# Modelling changes to a minibinder against a Marinovum AsnC-family regulator

The target is an AsnC-family transcriptional regulator from Marinovum.

Target sequence: MTTCVFVQLRCKPGTTYKVAEEIVLREIHSELYSTSGDFDLMLKLYIPESEDVGKYINDHLLDIAGIERSRTTLTFKAF

Starting minibinder: HIELDVTVTIRNDGDIPLQLLSVTAFDLRDLNPDREPPGAVRVPGAPIEPRGTWTRTMRVRAEGRDVAVVIDFEPPFSPYEIDVDIN

Backbone model:
């Protein structure tokens, strides 16, 4: 079973494409969207229930250069 | 509707302060990527010292036990663990 999590990222000006490209290369996302407003990217992730959500996100996503803010939405009882 | 006590605990597993901006909880049925629901309970965060923990309980009004929890961080990032208890 997996946990469904949404992550929104705000990127340093000029870095959004590079951040998105790295996410694609890592193949960790179910969906990846470019967005407008306070955030530049939105990801949908399915995280194995055997994994700690915060550790998983930090280890697989947040070490990418260019990220200025991370908003994680945890859902309890997936669809 | 029912009222839920949503307790969020965040542990900073890293060596630098973790910059927690806010934590928000609300009824999962109200999830909207464009805006925070009117009934959401938002609490301010604080820097979490290395190996430290941050804990808050939010009383959330919901139609059932399905909850969304939103966590905002800014750099520098640090590995963290999160536990959510819904009562």

Every structure and binding outcome here is a computed prediction, and nothing has been measured.

## Variant 1: Glu81 to Asp

Changing Glu81 to Asp leaves predicted binding about the same. In the starting design, our first parent sequence, this residue on the binder's sixth strand rests against target Asp52, placing like charges together. The shorter Asp loses that packing but keeps the negative charge nearby, so any repulsion probably persists. The parent sequence stays.

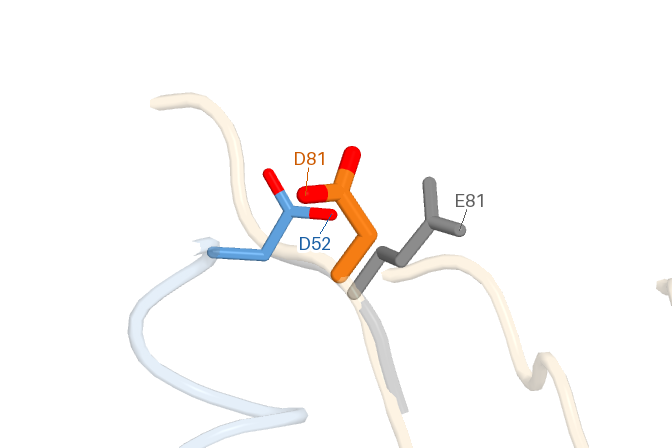
Glu81 to Asp beside target Asp52, with the old side chain gray, the new one orange and target residues blue. The close-ups each come from a single predicted structure, whose polar contacts are dashed; the text follows the consensus of the predictions, so the two can differ.

## Variant 2: Phe77 to Leu and Ile86 to Ala

With Phe77 changed to Leu and Ile86 to Ala, the binder is far less likely to bind, by the model, which cannot place it reliably. In the parent sequence, Phe77 reaches from a loop to target Leu62, Ile67, Arg69 and Ser70, while Ile86 on the sixth strand meets target Phe76. Both replacements remove hydrophobic bulk, a plausible cause, though their effects cannot be separated. Neither is kept.

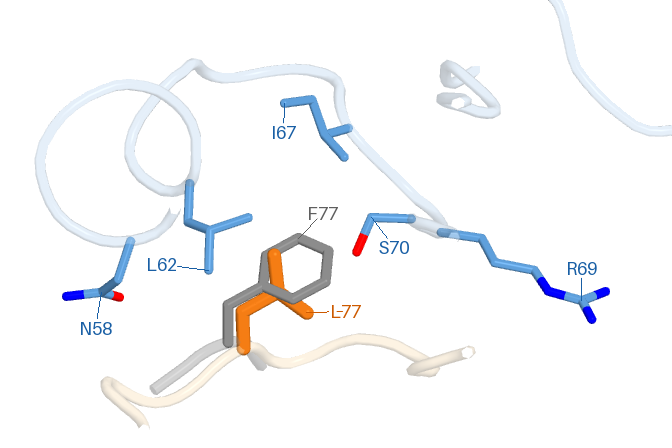
Phe77 to Leu, with target Asn58, Leu62, Ile67, Arg69 and Ser70.

## Variant 3: Ile86 to Val

Ile86 to Val makes little difference in silico and is not adopted. Val, one carbon smaller, has no consistent contact with the target, while binder Val67 now touches target Phe76. The contact from position 86 thus looks dispensable. That casts suspicion on Leu77 in the previous variant, although Ala is a deeper cut than Val.

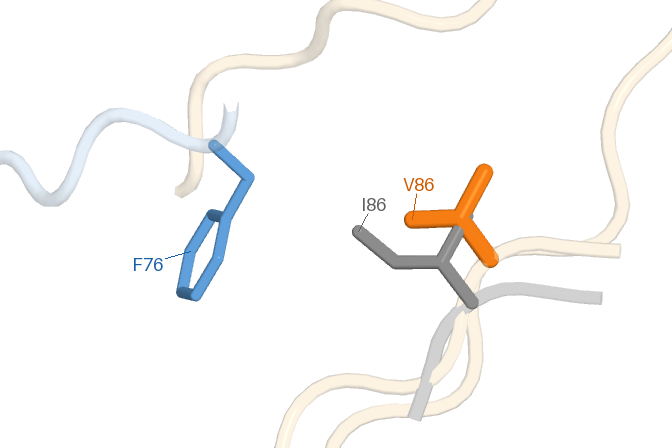
Ile86 to Val, with target Phe76.

## Variant 4: Tyr80 to Asp and Val84 to Tyr

Changing Tyr80 to Asp and Val84 to Tyr makes predicted binding much weaker, and no dependable complex emerges. Both residues belong to the binder's sixth strand. Tyr80 normally lies against Gly54 in a target helix and shares a backbone hydrogen bond with target Lys55, while Val84 touches target Phe76. Asp may cover the helix poorly, or Tyr may be too bulky at position 84. Both are discarded.

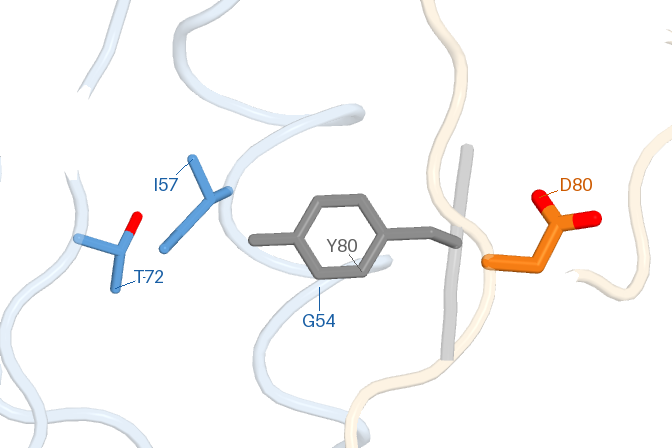
Tyr80 to Asp, with target Gly54, Ile57 and Thr72.

## Variant 5: Ser78 to His

The Ser78 to His variant is predicted to bind about as tightly as the parent sequence, which is retained. Ser78, in a binder loop, only grazes target Asn58. With His there, a hydrogen bond involving the backbone links the two positions, and binder Pro79 gains contact with target Lys55. Extra contacts do not necessarily add up to a better prediction.

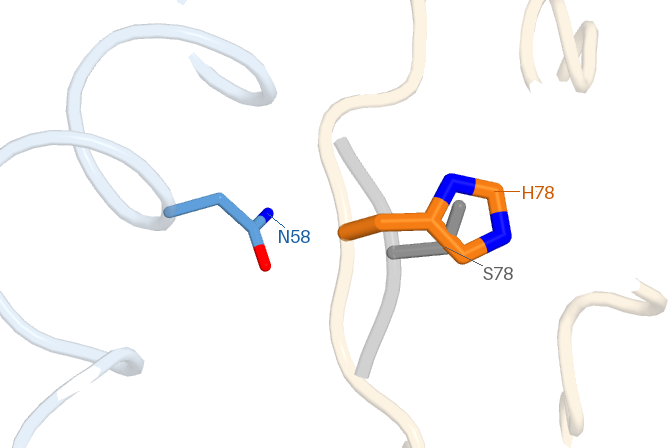
Ser78 to His, with target Asn58.

## Variant 6: Asp66 to Ile

Predicted binding holds steady when Asp66 becomes Ile. This binder loop residue trades its contact with target Lys77 for one with target Thr75. Binder Arg65 gains contacts with target Ala78 and Phe79, binder Ile86 shifts from target Phe76 to Ala78, and binder Pro33 lets go of target Met42. The gains and losses seem to balance, and Asp66 stays.

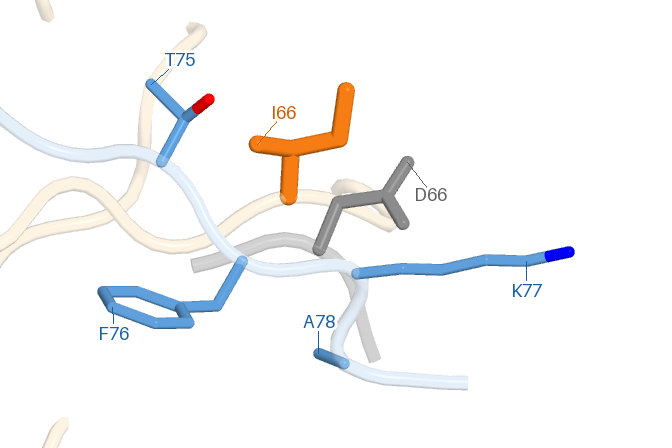
Asp66 to Ile, with target Thr75, Phe76, Lys77 and Ala78.

## Variant 7: Pro75 to Arg

With Pro75 changed to Arg, the binder is predicted to bind much more tightly. Position 75 sits in the loop just beyond the binder's fifth strand, whose Val67, Val69, Ile71 and Phe73 pair through backbone hydrogen bonds with target Phe76, Leu74, Thr72 and Ser70. Pro merely rests against target Glu68. Arg keeps that contact and adds a backbone hydrogen bond to the same residue, extending the pairing.

Proline has a constrained backbone and no amide hydrogen to donate, so removing it probably allows the new bond. Although Arg and Glu carry opposite charges, no salt bridge appears between them. This variant becomes the parent sequence.

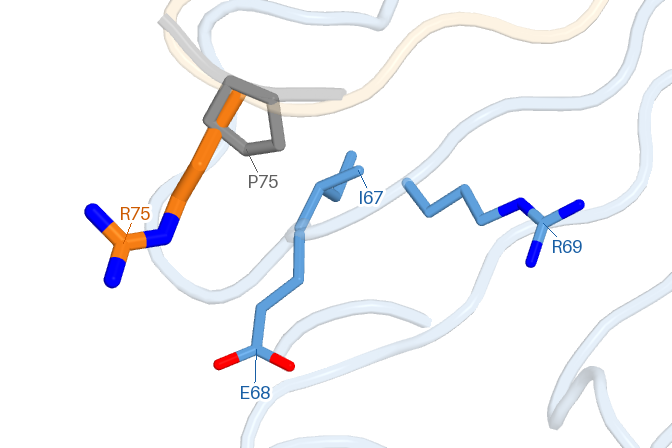
Pro75 to Arg, with target Ile67, Glu68 and Arg69.

## Variant 8: Pro79 to Asp

Pro79 to Asp underperforms the new parent sequence in silico. Pro79, in the same binder loop, lies against Asn58 on the target helix. Asp forms a hydrogen bond with that residue but brings a negative charge close to target Asp59, and binder Asp72 loses its packing against target Arg71. Repulsion, perhaps with a loosened loop, may outweigh the new bond. Pro79 remains.

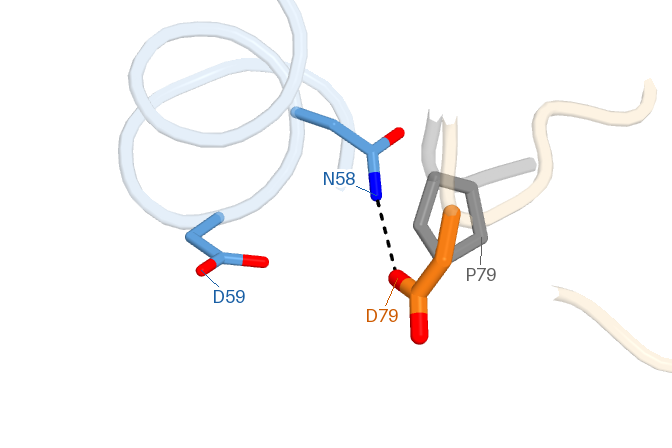
Pro79 to Asp, with target Asn58 and Asp59.

## Variant 9: Leu21 to Tyr and Phe73 to Trp

Together, Leu21 to Tyr and Phe73 to Trp give far weaker predicted binding. Leu21, on the binder's second strand, lies against target Arg69, which Tyr only brushes. On the fifth strand, Trp73 preserves the backbone hydrogen bond to target Ser70 and adds packing there. The larger rings may fit poorly, but these modest contact differences do not explain so large a drop. Neither change is carried forward.

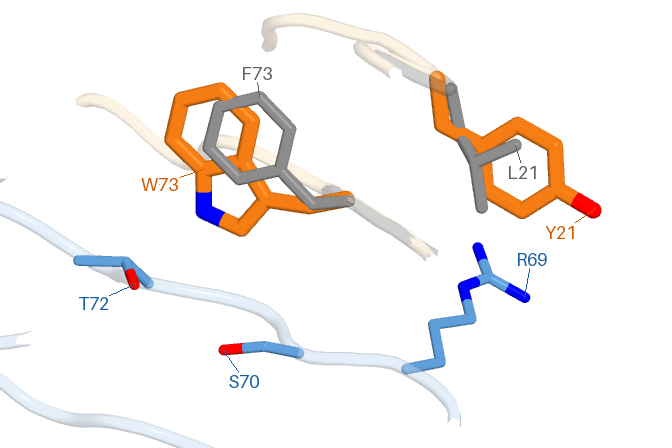
Leu21 to Tyr and Phe73 to Trp, with target Arg69, Ser70 and Thr72.

## Variant 10: Phe73 to Gln and Arg75 to Pro

A binder carrying Phe73 to Gln and Arg75 to Pro is predicted to bind more weakly. Gln73 maintains the backbone bond to target Ser70, but restoring Pro75 removes the one to target Glu68. Binder Asp72 and Phe77 also lose packing against target Arg71 and Arg69, respectively. Given variant 7, the proline could account for the decline, leaving the effect of Gln uncertain. The parent sequence stands.

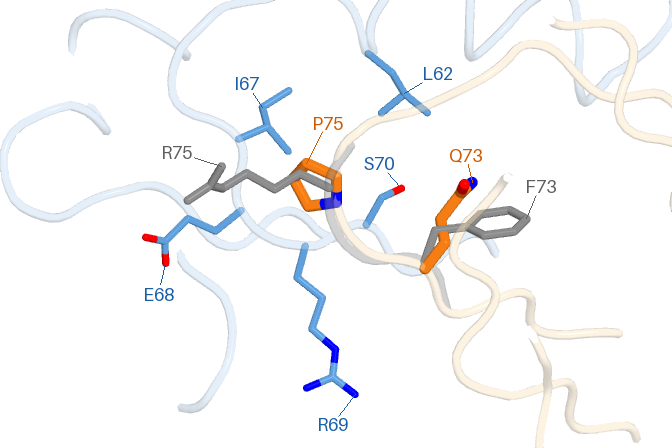
Phe73 to Gln and Arg75 to Pro, with target Leu62, Ile67, Glu68, Arg69 and Ser70.

## Variant 11: Asp66 to Glu

Asp66 to Glu is about as likely to bind as the parent sequence, by the model. Asp66 touches target Lys77 and now also hydrogen-bonds to the backbone of target Ala78. The longer Glu forms a salt bridge with Lys77, while binder Arg65 takes over the bonding to Ala78. With Asp, Ile and Glu all faring similarly, this position appears permissive. Asp is retained.

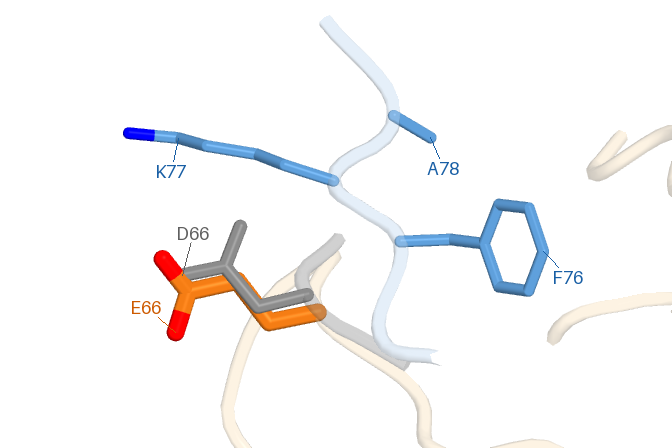
Asp66 to Glu, with target Phe76, Lys77 and Ala78.

## Variant 12: Glu81 to Gln

Replacing Glu81 with Gln leaves predicted binding essentially unchanged. Gln is similar in size and still rests against target Asp52, but it is neutral. Since removing the like-charge pairing brings no clear benefit, that repulsion is probably a minor cost. The change is not kept.

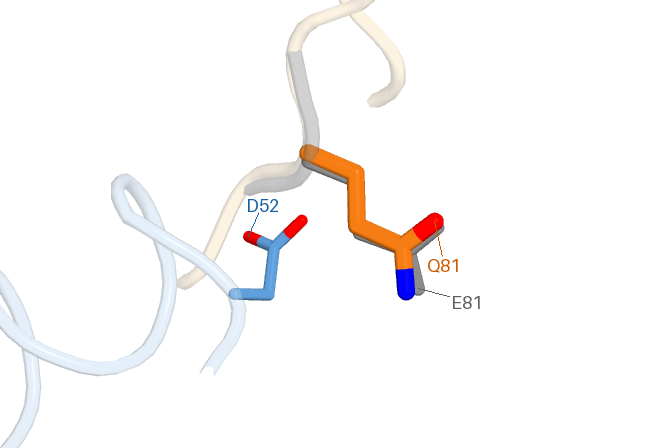
Glu81 to Gln, with target Asp52.

## Variant 13: Pro33 to Asn and Phe77 to Tyr

The combination of Pro33 to Asn and Phe77 to Tyr underperforms badly in silico and is dropped. Asn33, in a binder loop, loses the proline's contact with target Met42. Tyr77 still meets target Leu62 and Ile67, but exchanges packing against target Arg69 for a hydrogen bond to its backbone.

The Met42 contact also vanished in variant 6 without net harm, hinting that the added hydroxyl suits this hydrophobic patch poorly. However, Asn33 could disturb the binder's own loop, and neither change is tested alone.

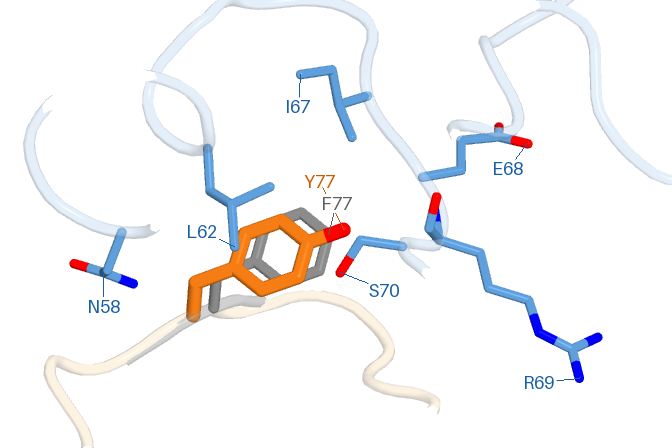
Phe77 to Tyr, with target Asn58, Leu62, Ile67, Glu68, Arg69 and Ser70.

## Variant 14: Leu28 to Glu

In silico, Leu28 to Glu performs on a par with the parent sequence. From a binder loop, Leu28 touches target Thr75 and Lys77. Glu keeps only the Thr75 contact and forms no salt bridge with the lysine. Binder Asp66 loses its hydrogen bond to target Ala78 as binder Arg65 moves into contact there. This region again seems accommodating, and Leu28 stays.

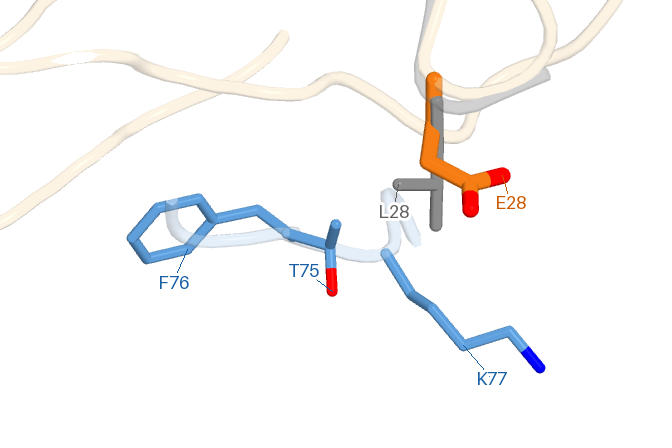
Leu28 to Glu, with target Thr75, Phe76 and Lys77.

## Variant 15: Ile71 to Leu and Arg75 to Glu

Changing Ile71 to Leu and Arg75 to Glu has little net effect on predicted binding. On the fifth strand, Leu71 keeps the backbone bond to target Thr72 and adds contact with target Leu74. Glu75 keeps the backbone bond to target Glu68, and its negative charge, though close to that acid, forms a salt bridge with target Lys12.

Tolerance of a charge reversal supports the idea that position 75 matters mainly through its backbone, although Leu71 could be masking a cost. The parent sequence is unchanged.

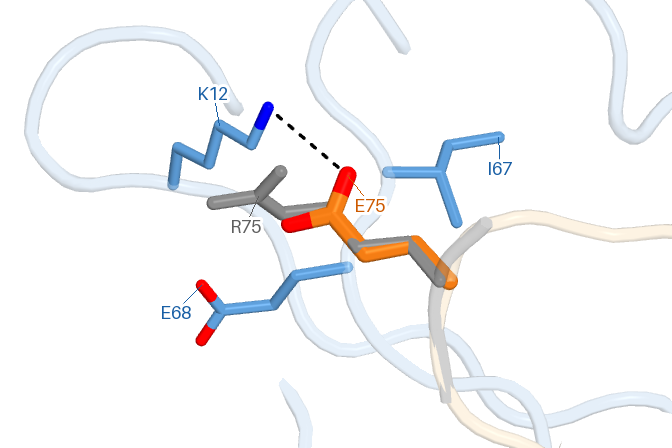
Arg75 to Glu, with target Lys12, Ile67 and Glu68.

## Variant 16: Tyr80 to His and Glu81 to Arg

Predicted binding is stronger with Tyr80 changed to His and Glu81 to Arg. His80 preserves the contact with target Gly54 and the backbone bond to target Lys55, and also reaches target Asn58. Arg81 lies against target Asp52, replacing like charges with opposite ones, though no salt bridge is modelled. Next door, binder Ile82 leaves target Leu74 for Gly54 and gains a hydrogen bond through its backbone to Asp52.

The sixth strand seems to settle better against the target helix. Variant 12 suggests that losing the negative charge is not enough, but the credit cannot be divided between His and Arg. Both are carried forward.

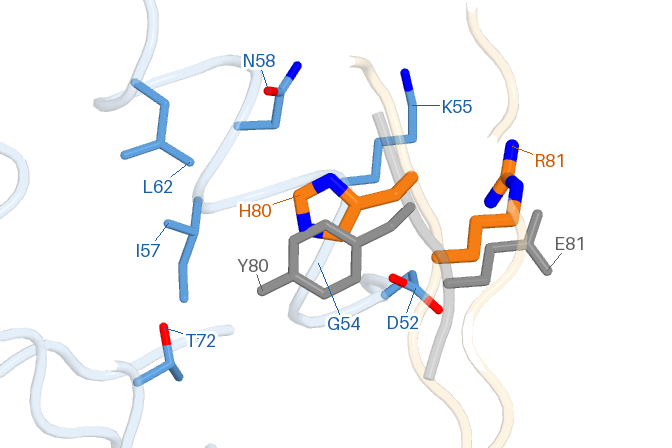
Tyr80 to His and Glu81 to Arg, with target Asp52, Gly54, Lys55 and Asn58 among the residues drawn.

## The final design

Variant 16 is the best design overall. It carries Pro75 to Arg, Tyr80 to His and Glu81 to Arg, has a confidently modelled interface, and is predicted to bind much more tightly than the starting design.

Final sequence: HIELDVTVTIRNDGDIPLQLLSVTAFDLRDLNPDREPPGAVRVPGAPIEPRGTWTRTMRVRAEGRDVAVVIDFERPFSPHRIDVDIN

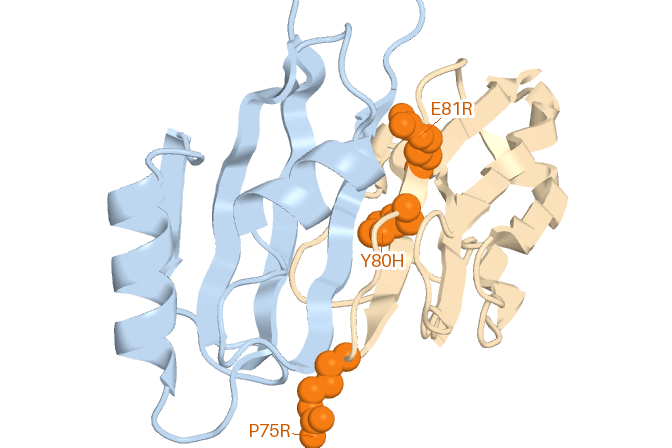
The final complex, with the target pale blue, the binder pale orange and side chains that differ from the start shown as orange spheres.

## What this target wants from a binder

The predictions favor a binder strand that pairs with the target's backbone from Phe76 to Glu68, using binder positions 67, 69, 71, 73 and 75. Position 75 appears to need a residue able to donate a backbone hydrogen bond, so Arg or possibly Glu suits it better than Pro.

Around that strand, the modelled interface uses hydrophobic side chains: binder Phe77 against target Leu62 and Ile67, binder Val69 and Val84 against target Phe76, and binder Leu21 against target Arg69. Binder Asp72 supplies an acid for salt bridges to target Arg69 and Arg71. Near target Asp52, Gly54 and Asn58, the predictions favor His80 and Arg81 together. Binder positions 28, 66, 78 and 86 tolerate the single changes tried.

The predictions argue against Pro at binder position 75 and against Asp at 79, beside target Asp59. They also suggest caution over replacing Phe77, putting Asp at 80, or enlarging residues 21, 73 and 84, although each of those warnings rests on paired changes.